# Side-chain preferences of a minibinder for a Photobacterium leucine-rich repeat protein

The target is a leucine-rich repeat protein from Photobacterium, or possibly one domain of it: MLRASFLITPLFFTCLHAYAGTDGFVYSKNPDGSENKNIIVDYIGKKKQVIIPNSVTKIGEGAFLGNDLTSITIPNSVTNIGGYAFSKNNLT

The starting design is a minibinder of 68 residues: SVTEEDIERLPEEYRRELRRIYGPSPFAKPSKSPPRTRQQLLEILVEAVENGDEEEAYEAIAALARAN

The two are predicted to dock like this:
Amino acid sequence: MLRASFLITPLFFTCLHAYAGTDGFVYSKNPDGSENKNIIVDYIGKKKQVIIPNSVTKIGEGAFLGNDLTSITIPNSVTNIGGYAFSKNNLT
Amino acid sequence: SVTEEDIERLPEEYRRELRRIYGPSPFAKPSKSPPRTRQQLLEILVEAVENGDEEEAYEAIAALARAN
């Protein structure tokens, strides 16, 4: 008989890779903690050819810094690009 | 990654700029920007100083200020 110490605790908070629809964009947060999808502040995706969504108006400081990107498509909706946003990539 | 010791090794003019932006330390309190972004910008600063590239160092400082 197994010991009851195995616990059925809700420690099933595993890091789920359920974001099949996300392209690795990290957005700015509003004061209430919700996302502001107009502002990209980081990129944690694995694609090296990136297409920035048409909802984005600002790319934050260092947002795509150091990601080995080979291309980035920036839509006309983007009006502000922070310093070092695309630095340390492999863009042509 | 950039440590407190790496910052203490910077010439005083750059350490003064970091104190202006962050107070006692870049690591002293929670950052409003993603921690990865601050680390990457600090790495650019440290490398620029090591390479003697003063113009790049001050550009990195400006980016750190805007990201904070």
């Amino acid at each position: 008989m197994l010991r009851a110490s195995f616990l059925i605790t809700p420690l099933f908070f595993t890091c789920l890779h359920a974001y099949a629809g996300t392209d690795g964009f990290v957005y700015s947060k509003n004061p209430d903690g919700s996302e502001n999808k107009n502002i990209i502040v980081d990129y944690i995706g694995k694609k090296k050819q990136v297409i920035i969504p048409n909802s984005v108006t600002k790319i934050g400081e260092g947002a795509f810094l150091g990601n080995d990107l080979t291309s980035i498509t920036i839509p006309n909706s983007v009006t502000n690009i922070g310093g070092y946003a695309f630095s340390k990539n492999n863009l042509t | 990654s950039v440590t407190e010791e790496d910052i203490e090794r910077l010439p005083e003019e750059y350490r003064r700029e970091l104190r202006r932006i962050y107070g006692p330390s870049p690591f002293a309190k929670p950052s409003k920007s993603p921690p990865r972004t601050r680390q990457q910008l600090l790495e650019i600063l440290v490398e620029a100083v090591e390479n003697g590239d003063e113009e790049e160092a001050y550009e990195a400082i400006a980016a750190l200020a805007r990201a904070n």

The target site has a hydrophobic patch, L65 and Y84, together with V41, the acidic D42 and E61, and the basic K88. The binder meets it with helices 3 and 4 and the loop preceding helix 3. All structures and binding outcomes here are computational estimates, and none has been measured. Each variant is made from the running best, initially the starting design, and compared with it.

1. With E47D and E56P, predicted affinity for the target worsens. In the starting design, binder E47 in helix 3 forms a salt bridge with target K88, and binder E56 in helix 4 hydrogen-bonds to target Y84. The variant cannot be placed reliably on the target. Aspartate may be too short to reach the lysine, and proline may disturb the helix as well as removing a polar side chain.

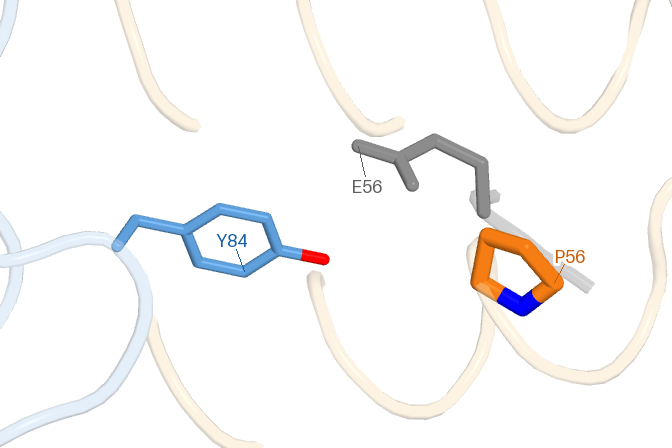
Binder edit E56P beside target Y84, with the old side chain gray, the new one orange and the target residue blue. Only one of the repeated predictions is pictured each time, with dashes for its possible hydrogen bonds; only those that persist from model to model count as bonds in the text.

2. According to the prediction, the E59L and A67Y variant binds the target worse than the running best. Both edits lie in helix 4, where E59 rests against target Y84 and A67 against target E61. The new binding geometry is uncertain, but a tyrosine ring may be too large for the space that alanine occupies.

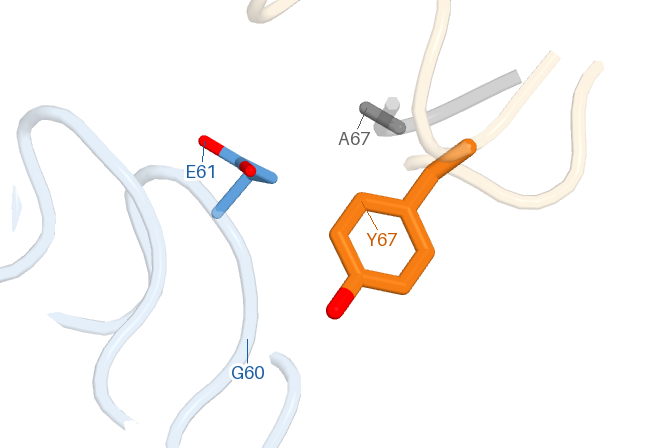
Binder edit A67Y with target G60 and E61.

3. In the S33A and A63S variant, the modelled bond with the target is far stronger than in the running best. Binder loop position 33 makes no lasting contact as either residue. In helix 4, S63 keeps the contact that alanine had with target Y84 and adds a hydrogen bond to target E61. A small hydroxyl donor beside a carboxylate is a plausible source of the gain, although S33A may contribute. Both edits are carried forward.

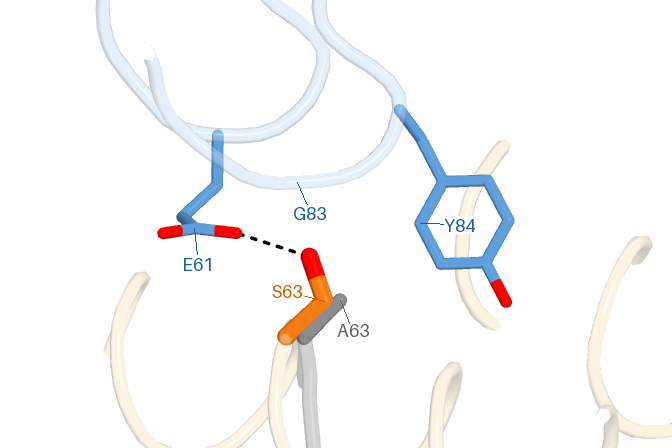
Binder edit A63S with target E61, G83 and Y84.

4. With E17R and R20A, computed affinity falls sharply. Neither helix 2 position has a persistent target contact in the running best, and the variant has no dependable bound arrangement. The contacts do not explain the loss, which might arise within the binder's own fold.

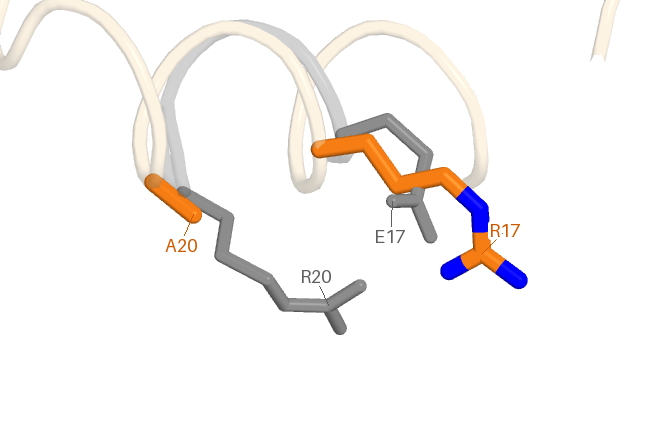
Binder edits E17R and R20A, with no target residue near enough to be drawn.

5. The T37K and E59V variant is predicted to bind worse than the running best. T37 in helix 3 touches target G62. Lysine keeps that contact, hydrogen-bonds to the G62 backbone and forms a salt bridge with target D42, while V59 sits against target Y84, which E59 only grazed. However, binder P34 loses its contact with D42, and binder R36 its hydrogen bond to target N67. The lysine may win its contacts at its neighbours' expense.

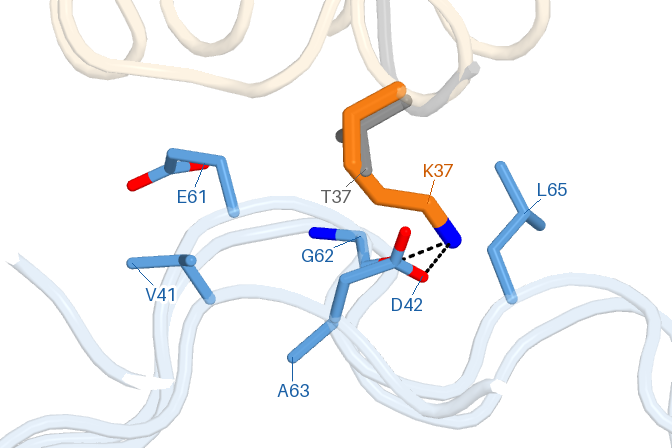
Binder edit T37K with target V41, D42, E61, G62, A63 and L65.

6. In the R36D and I44A variant, binding is expected to be far weaker than in the running best. In helix 3, R36 pairs with target D42 and hydrogen-bonds to N67, while I44 covers target L65 and Y84. No trustworthy complex emerges for the variant. Aspartate probably repels D42, and alanine would leave the hydrophobic patch less well covered, so either edit could be responsible.

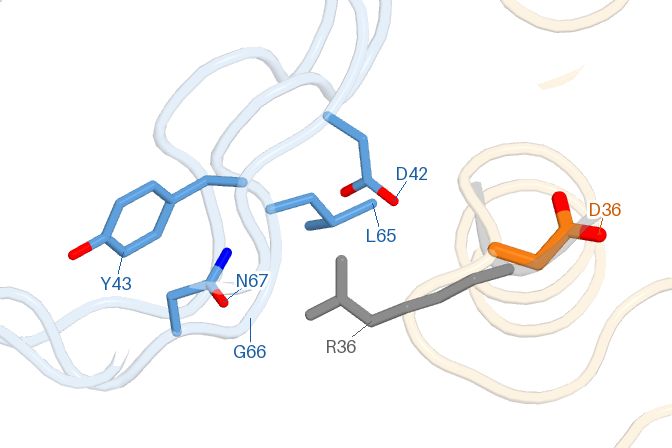
Binder edit R36D, laid onto the earlier design's pose, with target D42, Y43, L65 and N67.

7. With T37V and Q40L, predicted affinity improves greatly. Both edits replace polar side chains in helix 3 with hydrophobic ones. V37 retains threonine's contact with target G62 and also touches D42. L40 lies against target L65, as glutamine did, but gives up the hydrogen bond to its backbone. Burying nonpolar surface here seems to be worth more than that bond, though the share of each edit is unknown. Both join the running best.

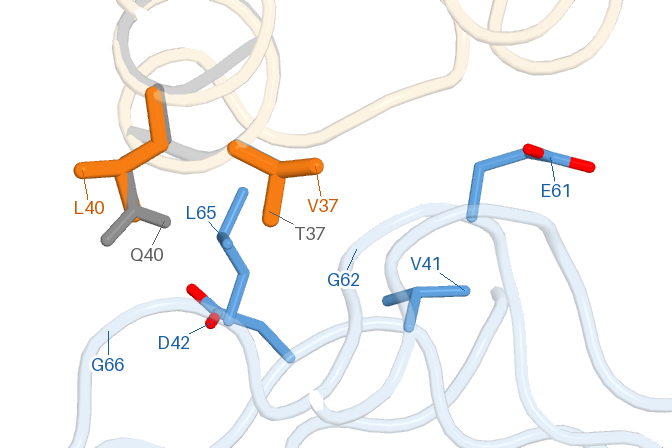
Binder edits T37V and Q40L with target V41, D42, E61, G62, L65 and G66.

8. According to the prediction, the V37Y and E59R variant binds far worse than the running best. Y37 touches target G62 and L65 where valine touched D42 and G62, and R59, like glutamate, only skims target Y84. Binder L40 and E43 gain contacts with target K88, but binder P34, I44 and R66 lose their packing against V41, L65 and E61, respectively. Such widespread changes suggest that the bulky ring shifts the binder across the site.

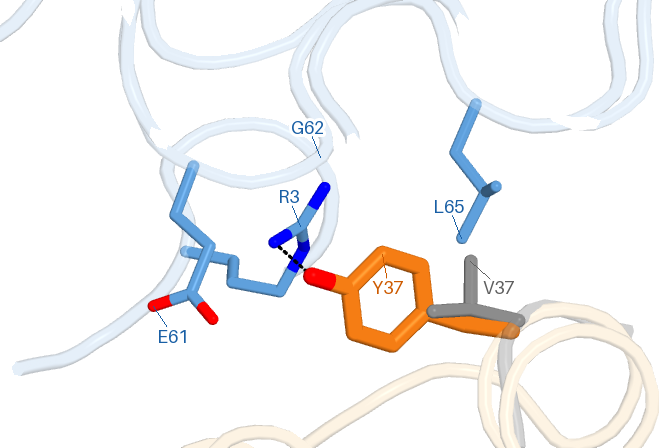
Binder edit V37Y, with the old binder laid onto the new pose, near target R3, E61, G62 and L65.

9. In the R20A and V37I variant, the computed bond with the target is weaker than in the running best. Binder position 20 still has no stable target contact. I37 touches target D42 and G62 as valine did, but binder P34 loses its contact with target V41. The extra carbon may nudge the loop, or R20 may support the binder's fold.

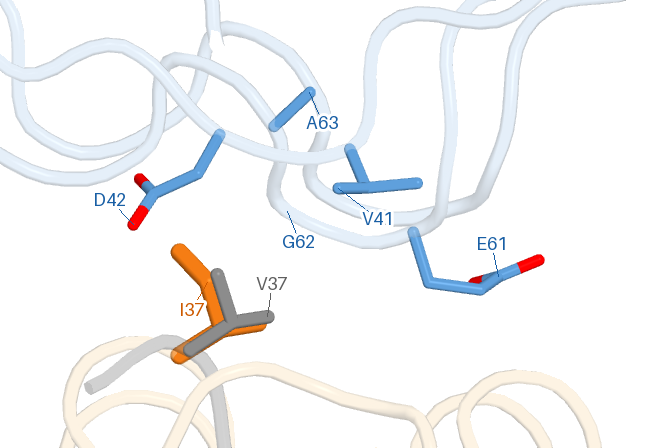
Binder edit V37I with target V41, D42, E61, G62 and A63.

10. With P34Y and R36Q, modelled affinity drops steeply. In the running best, P34 in the loop nestles against target V41 and D42, while R36 forms a salt bridge with D42 and a hydrogen bond to the target Y43 backbone. The variant's placement is unresolved. Glutamine cannot supply the positive charge, and tyrosine may crowd the site or loosen a loop that proline restrains.

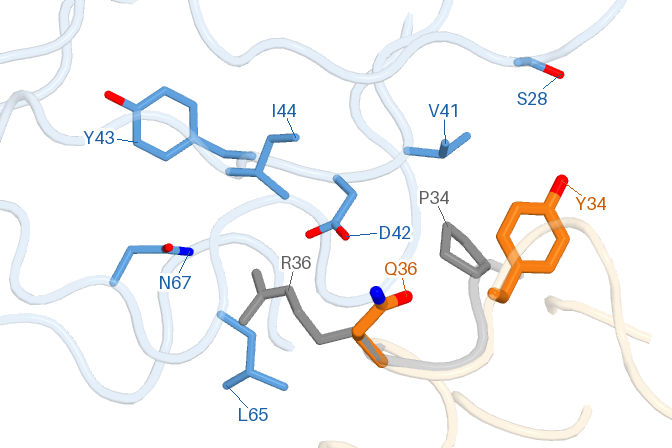
Binder edits R36Q and P34Y, laid onto the earlier design's pose, with target residues including V41, D42, Y43 and N67.

11. The V37I and I44L variant is predicted to bind about as well as the running best, and neither edit is kept. I37 preserves the contacts with target D42 and G62, and L44 those with target L65 and Y84, although binder L41 loses touch with L65. Similar aliphatic side chains appear tolerated here. This points tentatively to R20A as the liability in variant 9, unless I44L offsets a cost of V37I.

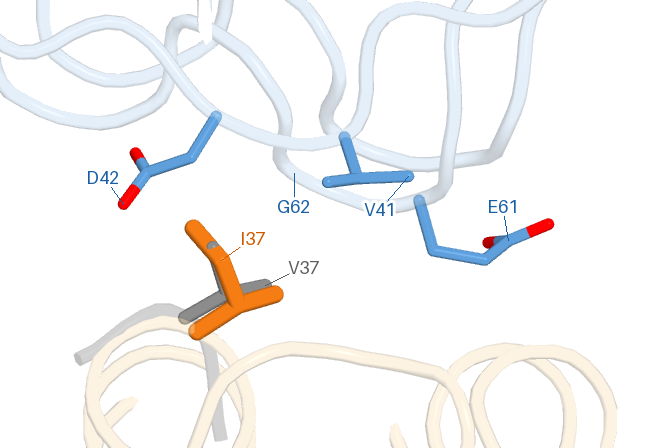
Binder edit V37I with target V41, D42, E61 and G62.

12. In the E47K and E59I variant, the expected bond with the target is far weaker than in the running best. The salt bridge from binder E47 to target K88 disappears, and K47 finds no lasting partner. I59 makes fuller contact with target Y84 than glutamate did. The likeliest cause is the exchange of an attractive pair for like charges, although I59 may carry a cost too.

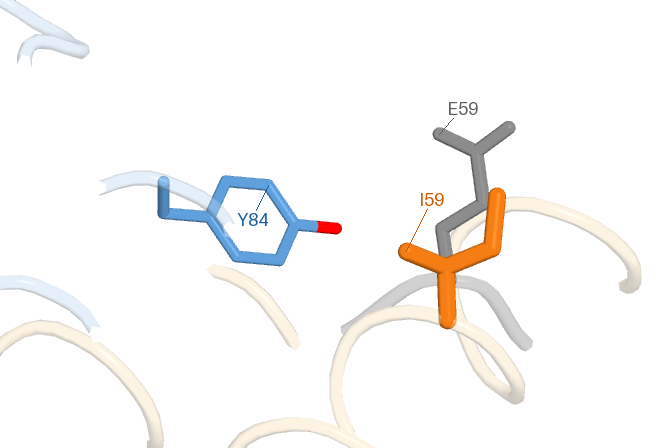
Binder edit E59I beside target Y84.

13. With R36E and V37L, predicted affinity worsens greatly. The edits remove the arginine that engages target D42 and the Y43 backbone, and enlarge the valine that fits against D42 and G62. The resulting complex is too uncertain for its contacts to be read. As in variant 6, an acid at binder position 36 probably repels D42, and leucine may also fit poorly.

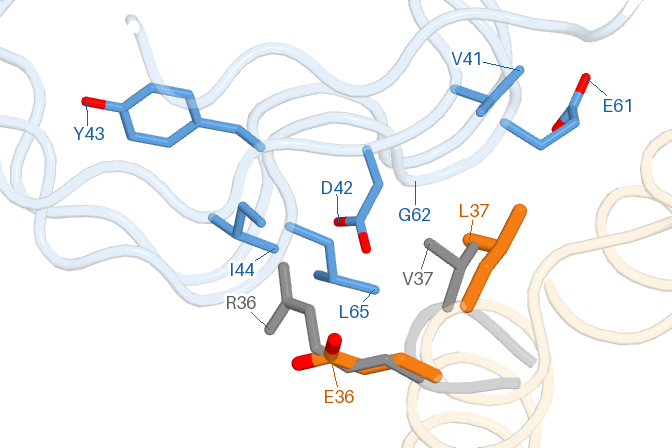
Binder edits V37L and R36E, laid onto the earlier design's pose, with target residues including D42, Y43, G62 and L65.

14. According to the prediction, the V37K and S63A variant binds worse than the running best. K37 trades valine's packing for a salt bridge with target D42 and hydrogen bonds to the V41 and G62 backbones. A63 still touches target Y84 but cannot hydrogen-bond to E61. The surrounding contacts rearrange as in variant 8, with gains at target K88 and losses at V41, L65 and E61. Both a long side chain at 37 and the missing hydroxyl may contribute.

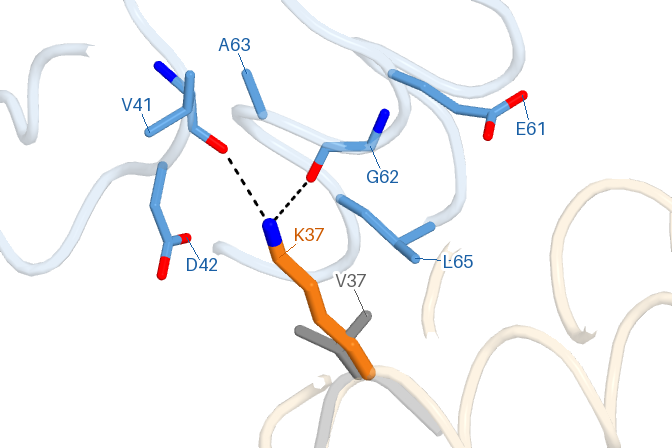
Binder edit V37K, with the old binder laid onto the new pose, near target V41, D42, E61 and G62.

15. In the E8K and S31A variant, the modelled bond is about as strong as in the running best, which is retained. Binder positions 8, in helix 1, and 31, in a loop, have no sustained target contact before or after editing. This presumably explains why even a charge reversal has little effect.

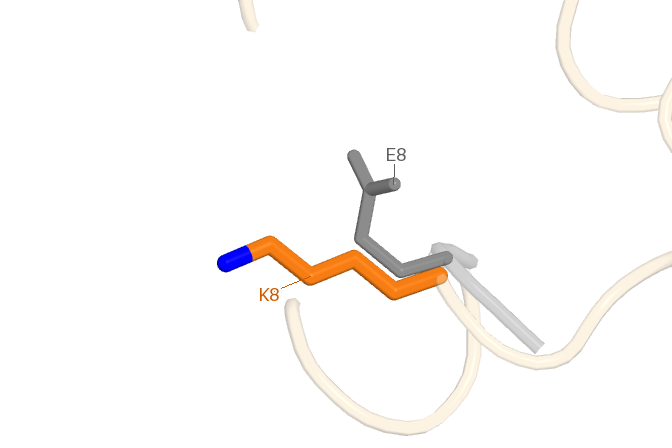
Binder edit E8K, with no target residue near enough to be drawn.

16. With P34S and E56D, computed affinity is roughly maintained, and the edits are not adopted. S34 loses proline's contact with target V41 but stays against D42 and hydrogen-bonds to it. The shorter D56 only brushes target Y84, where glutamate both packed and hydrogen-bonded. The new bond may balance these losses, or neither change may matter much.

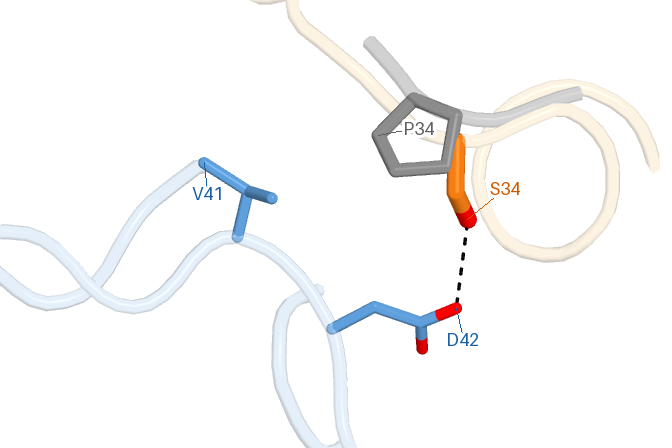
Binder edit P34S with target V41 and D42.

The best design overall is variant 7, which carries S33A, T37V, Q40L and A63S. Its interface is modelled with confidence, and it is predicted to bind far better than the starting design.

Its sequence is: SVTEEDIERLPEEYRRELRRIYGPSPFAKPSKAPPRVRQLLLEILVEAVENGDEEEAYEAIASLARAN

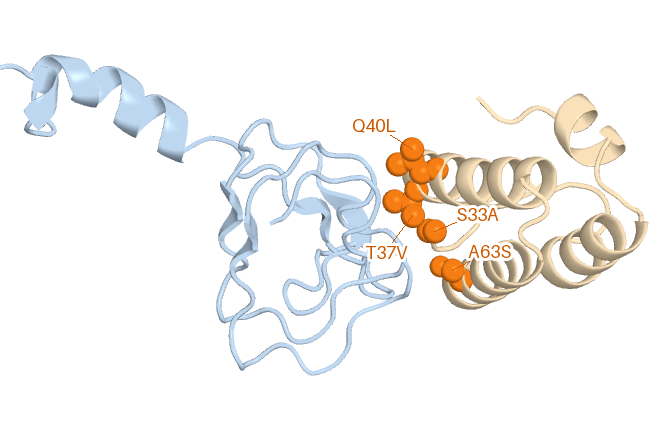
The whole final complex, with the target pale blue, the binder pale orange and the side chains that differ from the start as orange spheres.

The predictions favor a binder that covers target L65 and Y84 with aliphatic side chains and complements the surrounding charges. Binder L40, L41 and I44 provide the cover, with leucine apparently tolerated at 44. Position 37 suits a compact hydrophobic residue against target D42 and G62, with valine in the best design and isoleucine a possible substitute. In helix 4, the small A60 and S63 lie against target Y84, and S63 and A67 meet target E61, the serine through a hydrogen bond. Binder R36, E47 and R66 pair with target D42, K88 and E61, respectively. Binder P34 and E56 also touch the target, but together accept serine and aspartate.

Because the edits come in pairs, what to avoid is an inference. The predictions disfavor variants that lose the positive charge at binder position 36, shorten E47 or reverse its charge, shrink I44 to alanine, put proline at 56, or place tyrosine at 34, 37 or 67. Every variant that replaces R20 or E59 also fares worse, though these residues make little or no target contact in the best design. Both variants with lysine at 37 gain polar bonds yet lose predicted affinity, which suggests that a new contact is worth little if it displaces those around it.